Nanobody variants against nicotinamide-nucleotide adenylyltransferase

Target, nicotinamide-nucleotide adenylyltransferase from Dikarya: MATDMLTLSEYEFPTARLRRRIESSDRTPLVLIACGSFSPITFLHLRMFEMAADYARFNTSFEVVGAYLSCVGDAYKKTGLVKAEHRINMCQLAIAQSSWISVDPWEALHSQYLETAKVLDHFSEEINGVLGGVETPVGKKQCRIALLAGADLIQTMSTPGVWAQSDIDYILRNFGAFIVERTGTDIDEALSTLLPWKDNIWVIQQLVQNDISSTKIRLFRRRDMSIRYLVPEPVVGYIEEHGLYDEDGAASANSTPSNGSTKGKGKA

Starting nanobody (numbered sequentially, not by an antibody scheme): QLQLVESGGGLVQAGGSMRLSCAASRNIDYYELGWHRQAPGKQRELVAKILLIERGYADSVKGRFTISRDNTKNTVYLQMNSLKVEDTAVYYCAAYNFSTMETYWGQGTQVTVSS

Co-folded model of the target and the binder:
């Protein structure tokens, strides 16, 4: 069986799950963007979207109109990651039951590494530029495009030398971030170094603590332990059918799996 | 229950082109979609498959056939170029669910390539 990938010339921005109208004249339409490796996607990644949508509804003047998963491409130098086509396929399978979360393969279709700022600019251009935003009773409004991430993102942004300050300023000023706290992360100290952008950072506390991570999924696979109920069932089926994350753990263990640095410099 | 309906088959001369379509009765986003074919007296064989961006082809059709999908129309396509007499078969649309290990099949559409 010979394989190939969709090309950029064949690419179309996915809009099927994007709401094109809201009924409020006062709320700002919001689109959430989760950038990452997703090797594999987990239930925590999916829960983060739900937690952010709940937070936005009760604590902000935003109205969520859509969300996107954006996988890093294979030029990203985190050894041990499976090919982007597998990670994208697993993301697509994971969101099958969602009415509002899409997978956008645009980032991964590039042969070169793309910074997070460039990925966010792409979503802004497609949604606000090409589509012209979202219809409201008072005419079309621009959508707020905001990053959705775990607390590790803020940790890397607050760590000297990990991010260029101009990149931090660009992302937080123009897009902002919804941040889900994770067990074992001291978010308050990290946030103290990001005070100039505090009004564009929305911190979400997990009411039901969830410690699932892709790294733990890959570990369970290497140890021949079940990953059922940690990732969506069709993702389990995909991993098993393609033999992902099993005996190749030696190669993955030799990589520098980098929670913080992968997201600091546009996923580095 | 997911239903699949193929269309676009028929008679075509060798060297010609043909496009098959498969319409699904509901959302197909989480299925692996594919085309299979069965020539008289032969076993059904996988021709092409697609999930989101990765496409797979049988060696006998690589470079001549292209699979694609349109999620807004719940439709999968097979573009067949440079057709050969040995491509003559009933072509079946398939949708595979990784969670349940179930495959849903269409009724098939005949493709006949004349020399």
């Amino acid at each position: 069986m010979a394989t190939d990938m969709l090309t950029l010339s064949e690419y179309e921005f996915p809009t099927a799950r994007l709401r094109r109208r809201i009924e409020s004249s006062d709320r700002t339409p919001l689109v959430l963007i989760a950038c990452g490796s997703f090797s594999p996607i987990t239930f925590l990644h999916l829960r983060m979207f739900e937690m952010a949508a709940d937070y936005a509804r009760f604590n902000t003047s935003f109205e969520v109109v859509g969300a996107y998963l954006s996988c890093v491409g294979d030029a990203y130098k985190k050894t041990g990651l499976v090919k982007a086509e597998h990670r994208i396929n697993m993301c697509q399978l994971a969101i099958a039951q969602s009415s509002w979360i899409s997978v956008d393969p645009w980032e991964a279709l590039h042969s070169q590494y793309l910074e997070t700022a460039k990925v966010l600019d792409h979503f802004s251009e497609e949604i606000n530029g090409v589509l012209g935003g979202v219809e409201t009773p008072v005419g079309k409004k621009q959508c707020r495009i905001a990053l959705l991430a775990g607390a590790d993102l803020i940790q890397t942004m607050s760590t000297p030398g990990v991010w260029a300050q101009s990149d931090i300023d660009y992302i937080l000023r123009n897009f902002g971030a919804f941040i889900v706290e994770r067990t074992g992360t001291d978010i308050d100290e990290a946030l103290s170094t990001l005070l100039p952008w505090k009004d564009n950072i929305w911190v979400i506390q997990q009411l039901v603590q969830n410690d699932i991570s892709s790294t733990k999924i890959r570990l369970f696979r290497r140890r021949d332990m079940s990953i059922r109920y940690l990732v969506p069932e069709p993702v389990v089926g995909y991993i098993e059918e393609h033999g992902l994350y099993d005996e190749d753990g030696a190669a993955s263990a030799n990589s520098t799996p980098s929670n913080g640095s992968t997201k600091g410099k546009g996923k580095a | 229950q997911l239903q699949l309906v193929e269309s676009g088959g028929g008679l075509v001369q060798a060297g010609g082109s043909m496009r098959l379509s498969c319409a699904a009765s509901r959302n197909i986003d989480y299925y692996e979609l594919g085309w299979h074919r069965q020539a008289p007296g032969k076993q059904r064989e996988l021709v092409a498959k697609i999930l989101l961006i990765e496409r797979g082809y049988a060696d006998s059709v690589k470079g001549r056939f292209t699979i694609s999908r349109d999620n807004t129309k719940n439709t999968v396509y097979l573009q067949m170029n440079s057709l050969k007499v040995e491509d003559t078969a009933v072509y079946y649309c398939a949708a595979y669910n990784f969670s349940t290990m179930e495959t849903y099949w269409g009724q098939g559409t005949q493709v006949t390539v004349s020399s």

None of these binders was made or assayed; all structures and binding outcomes are computed predictions.

1. The predicted binding outcome for F98N with S99N, relative to the starting design as parent, was a large loss. In the parent's CDR3, Phe98 lay against the target's helical residues Leu93, Pro234, Tyr238 and Glu241, and Ser99 against its Glu233 and Pro234. The variant could not be placed reliably on the target. A small amide was probably a poor substitute for a ring on this largely nonpolar patch, but the two mutations were not separated. Neither was kept.

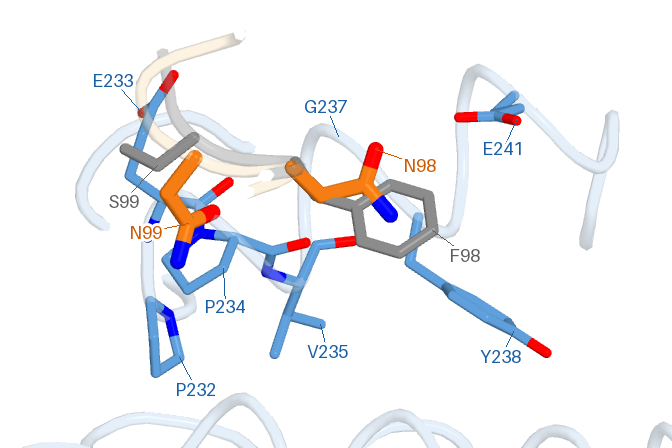
F98N and S99N overlaid on the parent's pose near target Glu233, Pro234, Tyr238 and Glu241, with old side chains gray, new ones orange and target residues blue. Each close-up shows one of several predicted models, with close polar atoms joined by dashes; the text counts only contacts that most of the models share.

2. With L52F, the complex was predicted to be much more stable than the parent's. Both side chains at this CDR2 position met target Ile88 and Gln92 on a helix and Val103 on a strand, so the larger, flat ring presumably filled the same site better. Elsewhere, binder Lys49 reached target Met1 and binder Glu54 gained a hydrogen bond to target Thr3, while some contacts lapsed, including the backbone hydrogen bond from binder Asp29 to target Gln92. The variant became the parent.

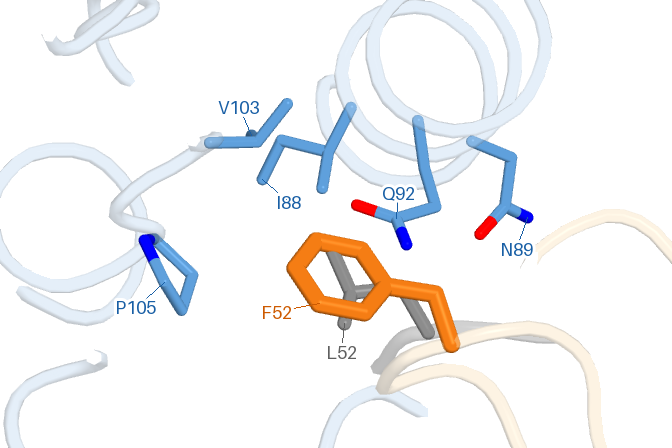
L52F among target Ile88, Asn89, Gln92, Val103 and Pro105.

3. The predicted annotation for S99I was affinity-reducing. Isoleucine rested against target Glu233 and Pro234 just as serine had, so the contacts did not explain the loss. A bulky hydrocarbon may have been a less suitable neighbor for the charged glutamate than a small hydroxyl. Ser99 stayed.

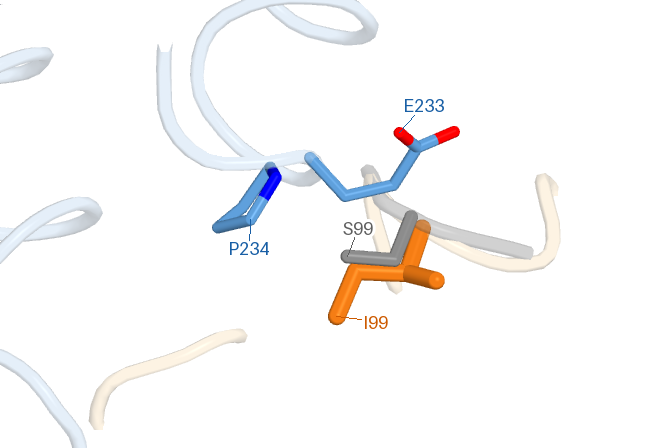
S99I beside target Glu233 and Pro234.

4. Against the target, the F52Q form was predicted to perform far worse than the parent. Glutamine hydrogen-bonded to target Asn89 and Gln92, and through its backbone to Glu85, but no longer reached Val103. Neighboring binder Leu51 also left target Asn89 and Tyr238 for Glu85. The new polar bonds apparently could not repay the lost nonpolar packing, perhaps because an amide must give up water to form them. Phe52 was retained.

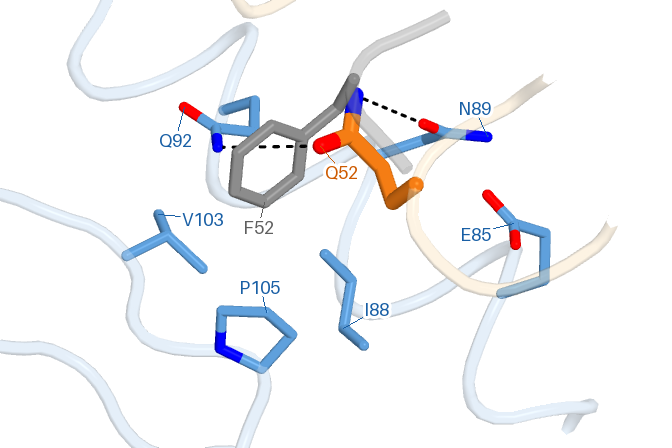
F52Q with target Glu85, Ile88, Asn89, Gln92 and Val103.

5. For Y57R, the computed binding outcome relative to the parent was a loss. Tyr57, in CDR2, had only grazed target Met1 and Ala2. Arginine made a main-chain hydrogen bond with Ala2 and a salt bridge with target Asp4, while binder Lys49 lost target Met1 and binder Glu54 lost its bond to target Thr3. A salt bridge to a probably flexible terminus may have been worth less than what it displaced. The mutation was dropped.

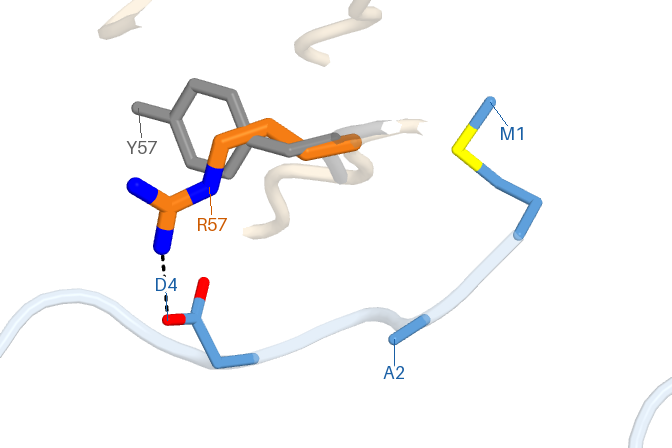
Y57R near target Met1, Ala2 and Asp4.

6. Once the binder acquired F52I, the modelled complex was much less stable. Isoleucine kept target Ile88 and Gln92 and added contact with Asn89, including a backbone hydrogen bond, but like glutamine it fell short of Val103. Binder Glu54 also lost its hydrogen bonds to target Thr3 and Asn89. Hydrophobicity alone seemed insufficient here, with the reach and shape of the side chain also mattering. The parent was unchanged.

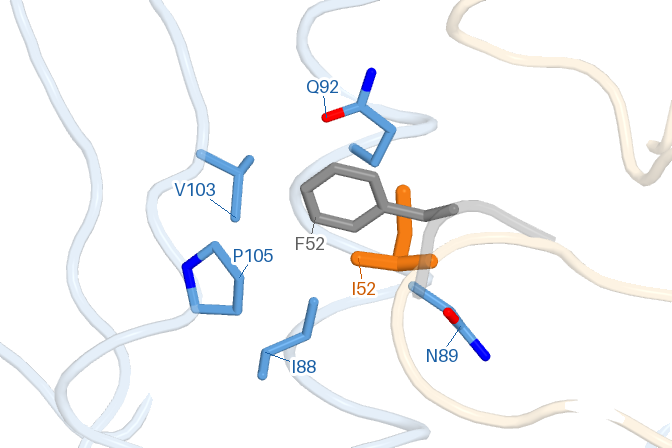
F52I among target Ile88, Asn89, Gln92 and Val103.

7. Y30T with R55A was annotated as strongly affinity-reducing in the prediction. In the parent, Tyr30 of CDR1 leaned on target Ala96, while Arg55 of CDR2 paired its backbone with target Asp4 and formed a salt bridge with Glu10. No dependable binding geometry emerged for the variant. Removing an aromatic ring and a complementary charge could each have contributed, in unknown shares. Both mutations were discarded.

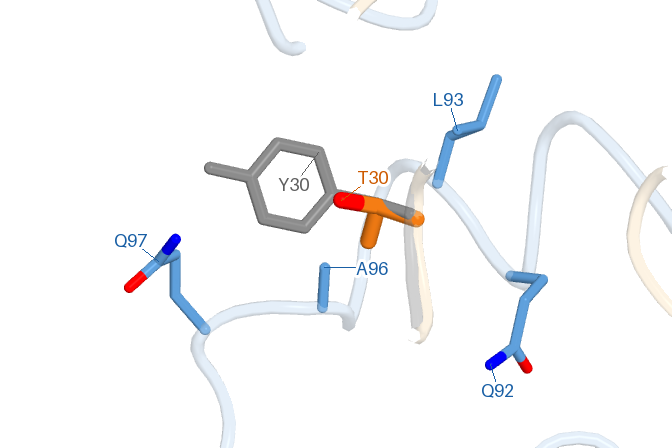
Y30T overlaid on the parent's pose near target Gln92, Leu93, Ala96 and Gln97.

8. The K49N form performed on a par with the parent in predicted binding. This CDR2 residue exchanged contact with target Met1 for a hydrogen bond to the backbone of Ala268, at the opposite end of the target chain. Binder Ala94 and Tyr96 also met that tail, while binder Glu54 lost target Thr3. The tail's sequence suggested flexibility, so its contacts may have counted for little. Lys49 remained.

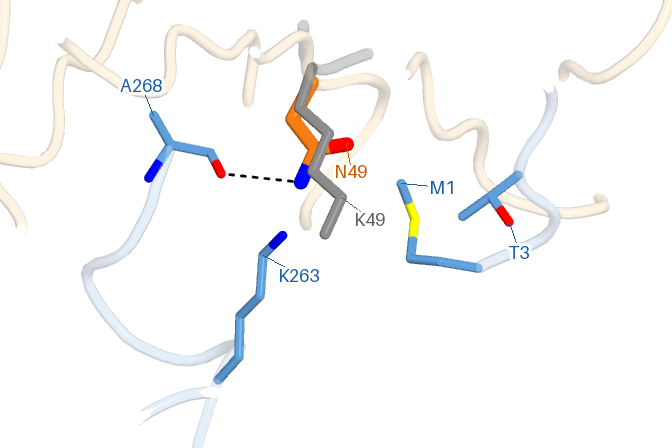
K49N with target Met1, Thr3, Lys263 and Ala268.

9. The expected binding outcome for L51R with F52H was a large loss against the parent. Leu51 had sat against target Asn89 and Tyr238, and Phe52 against Ile88, Gln92 and Val103. The variant's placement was too uncertain to assign contacts. Putting a charge and a smaller, polar ring into adjacent hydrophobic positions plausibly disrupted CDR2 packing, although this step could not apportion the effect. Neither mutation was carried forward.

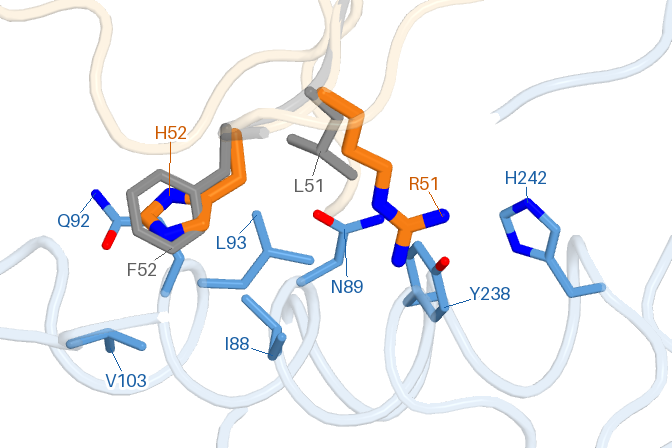
L51R and F52H overlaid on the parent's pose near target Ile88, Asn89, Gln92, Val103 and Tyr238.

10. With Y96G, the complex was computed to be about as stable as before. Tyr96, in CDR3, had only brushed target Glu241, and glycine made no persistent contact. Losing a whole ring with so little effect suggested that it lay outside the working interface. The parent kept Tyr96.

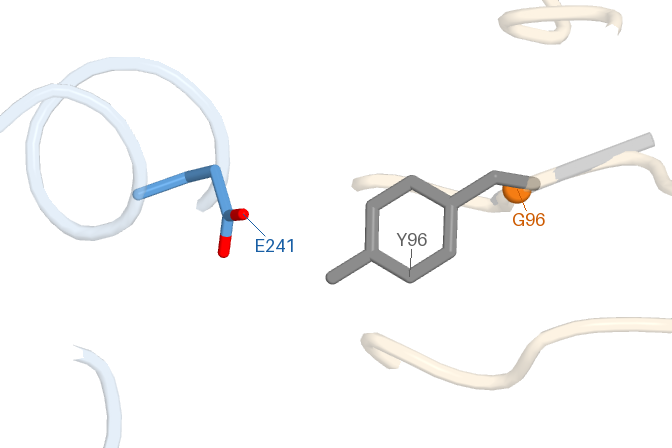
Y96G beside target Glu241.

11. The predicted annotation for Y30F with M101G was affinity-enhancing. Tyr30 had contacted only target Ala96, whereas Phe30 also lay against the helical Gln92 and Ile95. Met101, in CDR3, had skimmed target Gly237 and Glu240, and glycine had no lasting contact. Shedding the hydroxyl may have let the CDR1 ring settle closer to the helix, but an effect of glycine on CDR3 could not be excluded. Both mutations entered the parent.

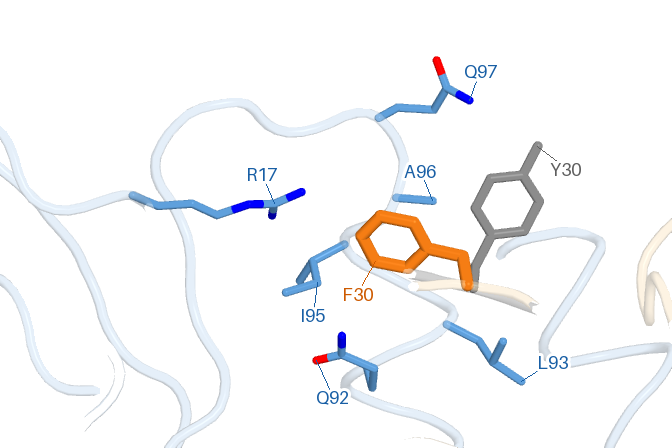
Y30F near target Arg17, Gln92, Ile95 and Ala96.

12. The L51S form was predicted to bind the target far worse than the parent did. Leucine had covered target Asn89 and Tyr238, while serine made only glancing contact with Leu6 and Asn89. Binder Ile53 shifted from target Leu6 and Pro105 to Glu85 and Leu109, and binder Phe30 lost target Ala96. Leucine's bulk therefore seemed both to supply packing and to keep other residues seated. Leu51 was retained.

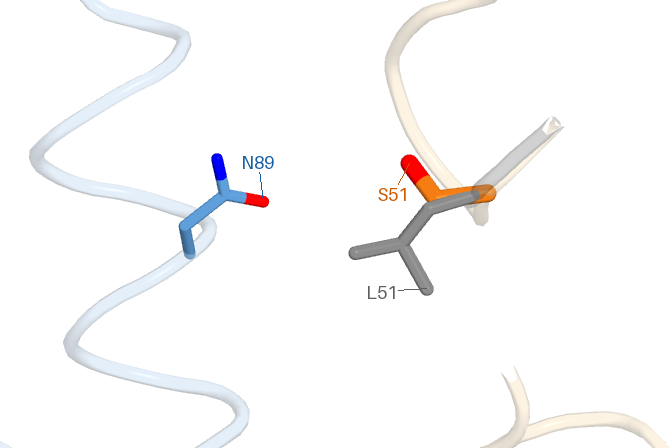
L51S beside target Asn89, with the parent overlaid on the variant's pose.

13. For E54W with Y57V, the modelled binding outcome was a wash. Glu54, in CDR2, had hydrogen-bonded to target Thr3 and Asn89 but sat near the like charge of Glu85. Tryptophan lacked those bonds and lay against target Asp4, Met5 and Glu85, while binder Ile53 lost target Ile88. Val57, like tyrosine, scarcely met the target's N-terminus. Relief of repulsion may have been offset by the lost contacts, though neither mutation was tried alone. The parent stood.

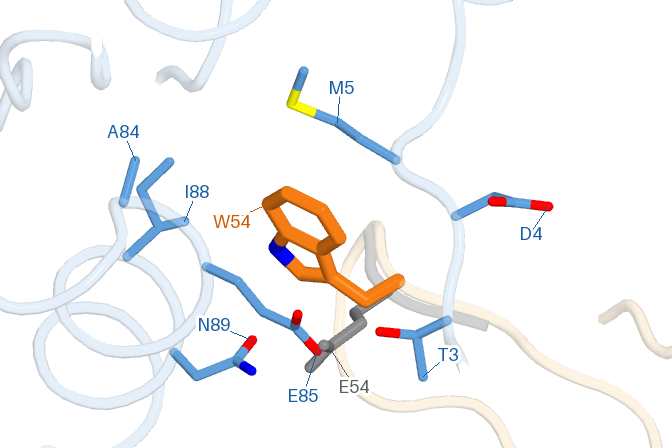
E54W among target Thr3, Asp4, Met5, Glu85 and Asn89.

14. With R55I in the binder, the predicted complex was less stable. The main-chain hydrogen bond with target Asp4 survived, but the salt bridge with target Glu10 disappeared, and no other contact changed. This pointed to a useful role for the positive charge, consistent with step 7. Arg55 stayed.

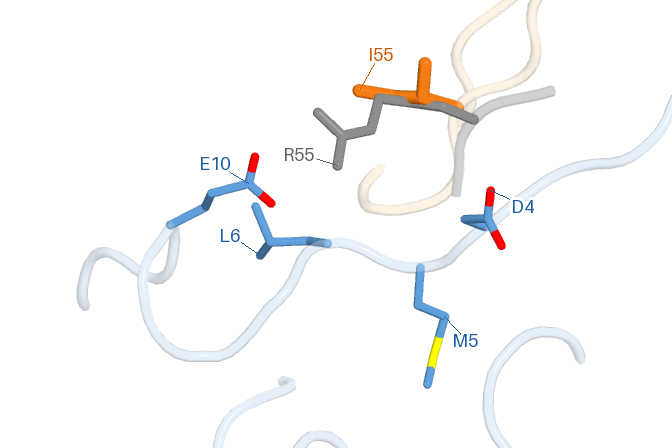
R55I with target Asp4, Met5, Leu6 and Glu10.

15. E54S was annotated as affinity-enhancing in the prediction. Serine gave up target Thr3, kept the hydrogen bond to Asn89, and donated one to Glu85, where glutamate had presented a like charge. Binder Ile53 also gained contact with target Glu85, and binder Arg55 with target Leu6. Unlike tryptophan, the small hydroxyl apparently removed the repulsion while preserving polar bonding to the helix. This variant became the parent.

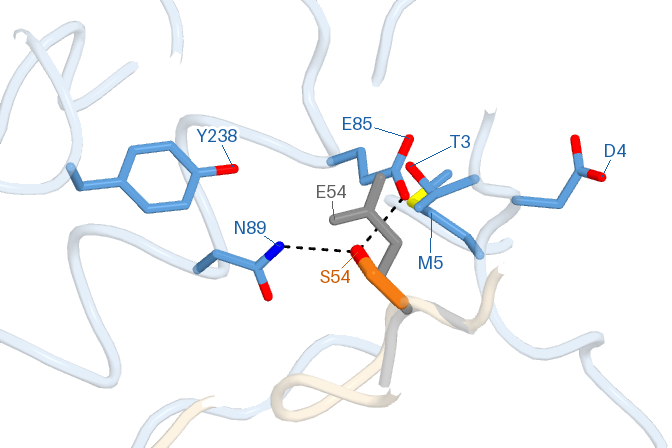
E54S near target Thr3, Glu85 and Asn89.

16. The I53V form was computed to bind about as well as the parent. Valine preserved this CDR2 position's main-chain hydrogen bond with target Leu6 and its packing against Met5, Leu6, Ile88 and Pro105, losing only Glu85. Either branched hydrophobic residue seemed adequate for the site. Ile53 was kept.

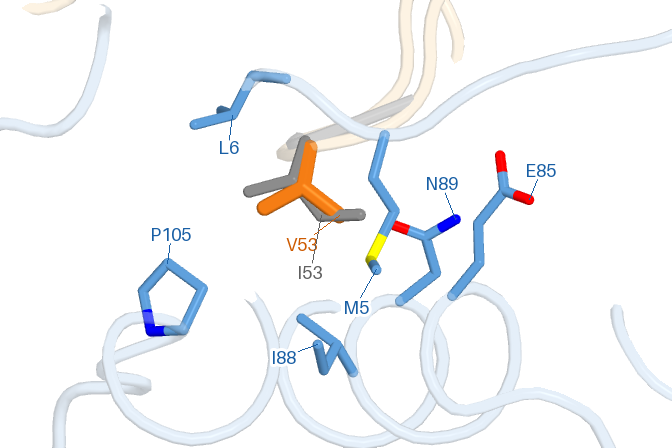
I53V among target Met5, Leu6, Glu85, Ile88 and Pro105.

17. The predicted binding outcome for F52Y with F98I, compared with the parent, was a loss. Tyr52 kept phenylalanine's partners, added target Pro105 and hydrogen-bonded to the backbone of Val103. Ile98 touched the same target residues as Phe98: Leu93, Pro234, Gly237, Tyr238 and Glu241. Binder Tyr96 gained a hydrogen bond to Glu241, and binder Ser99 lost target Glu233. These contacts offered no clear explanation; burying a hydroxyl or covering the CDR3 patch less fully might have been responsible. Neither mutation was kept.

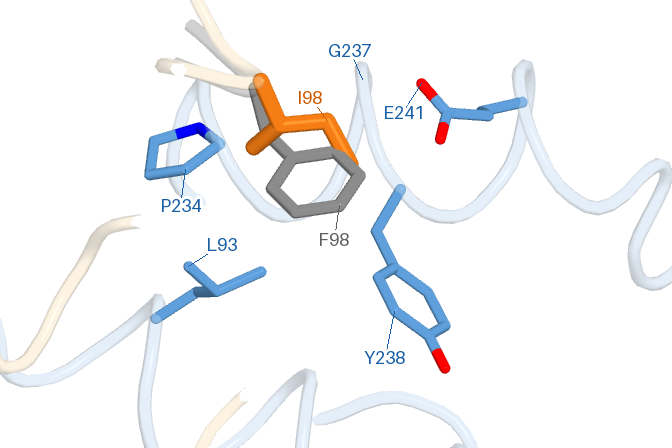
F98I against target Leu93, Pro234, Gly237, Tyr238 and Glu241.

The best design overall was the step 15 variant, which carried Y30F, L52F, E54S and M101G. It had a confidently modelled interface and was predicted to bind far better than the starting design.

Final nanobody: QLQLVESGGGLVQAGGSMRLSCAASRNIDFYELGWHRQAPGKQRELVAKILFISRGYADSVKGRFTISRDNTKNTVYLQMNSLKVEDTAVYYCAAYNFSTGETYWGQGTQVTVSS

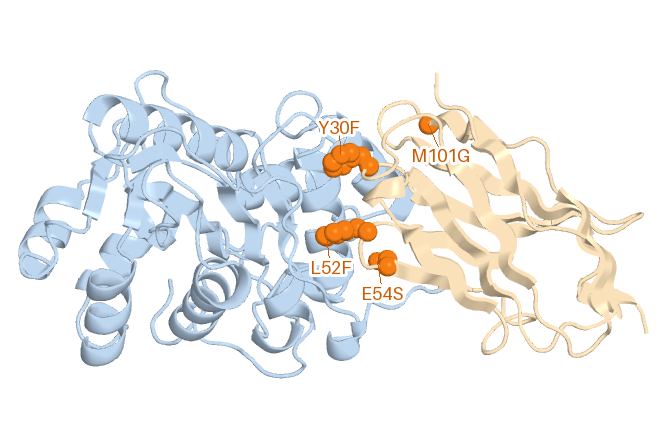
The whole final complex, with the target pale blue, the binder pale orange and side chains that differ from the start as orange spheres.

The predictions favored a binder centered on CDR2, with a hydrophobic run at positions 51 to 53. Phenylalanine did best at 52, spanning target Ile88, Gln92 and Val103. Leucine suited 51, against target Asn89 and Tyr238, and either isoleucine or valine served at 53. Beside this run, the target's acidic residues favored complementary partners: a small hydrogen-bond donor at binder position 54 for Glu85, and arginine at 55 for Glu10. The backbones of binder residues 53 and 55 held the target's N-terminal loop.

On the flanks, the favored design placed Phe30 against target Gln92, Ile95 and Ala96, and Phe98 against target Leu93, Pro234 and Tyr238, although the evidence for both came only from paired mutations. Binder positions 49 and 96 tolerated the changes tried. The predictions argued against serine at 51, glutamine or shorter aliphatic residues at 52, a negative charge at 54, loss of the positive charge at 55, arginine at 57 and a bulky hydrophobe at 99. They also disfavored trading well-fitted nonpolar packing for extra hydrogen bonds.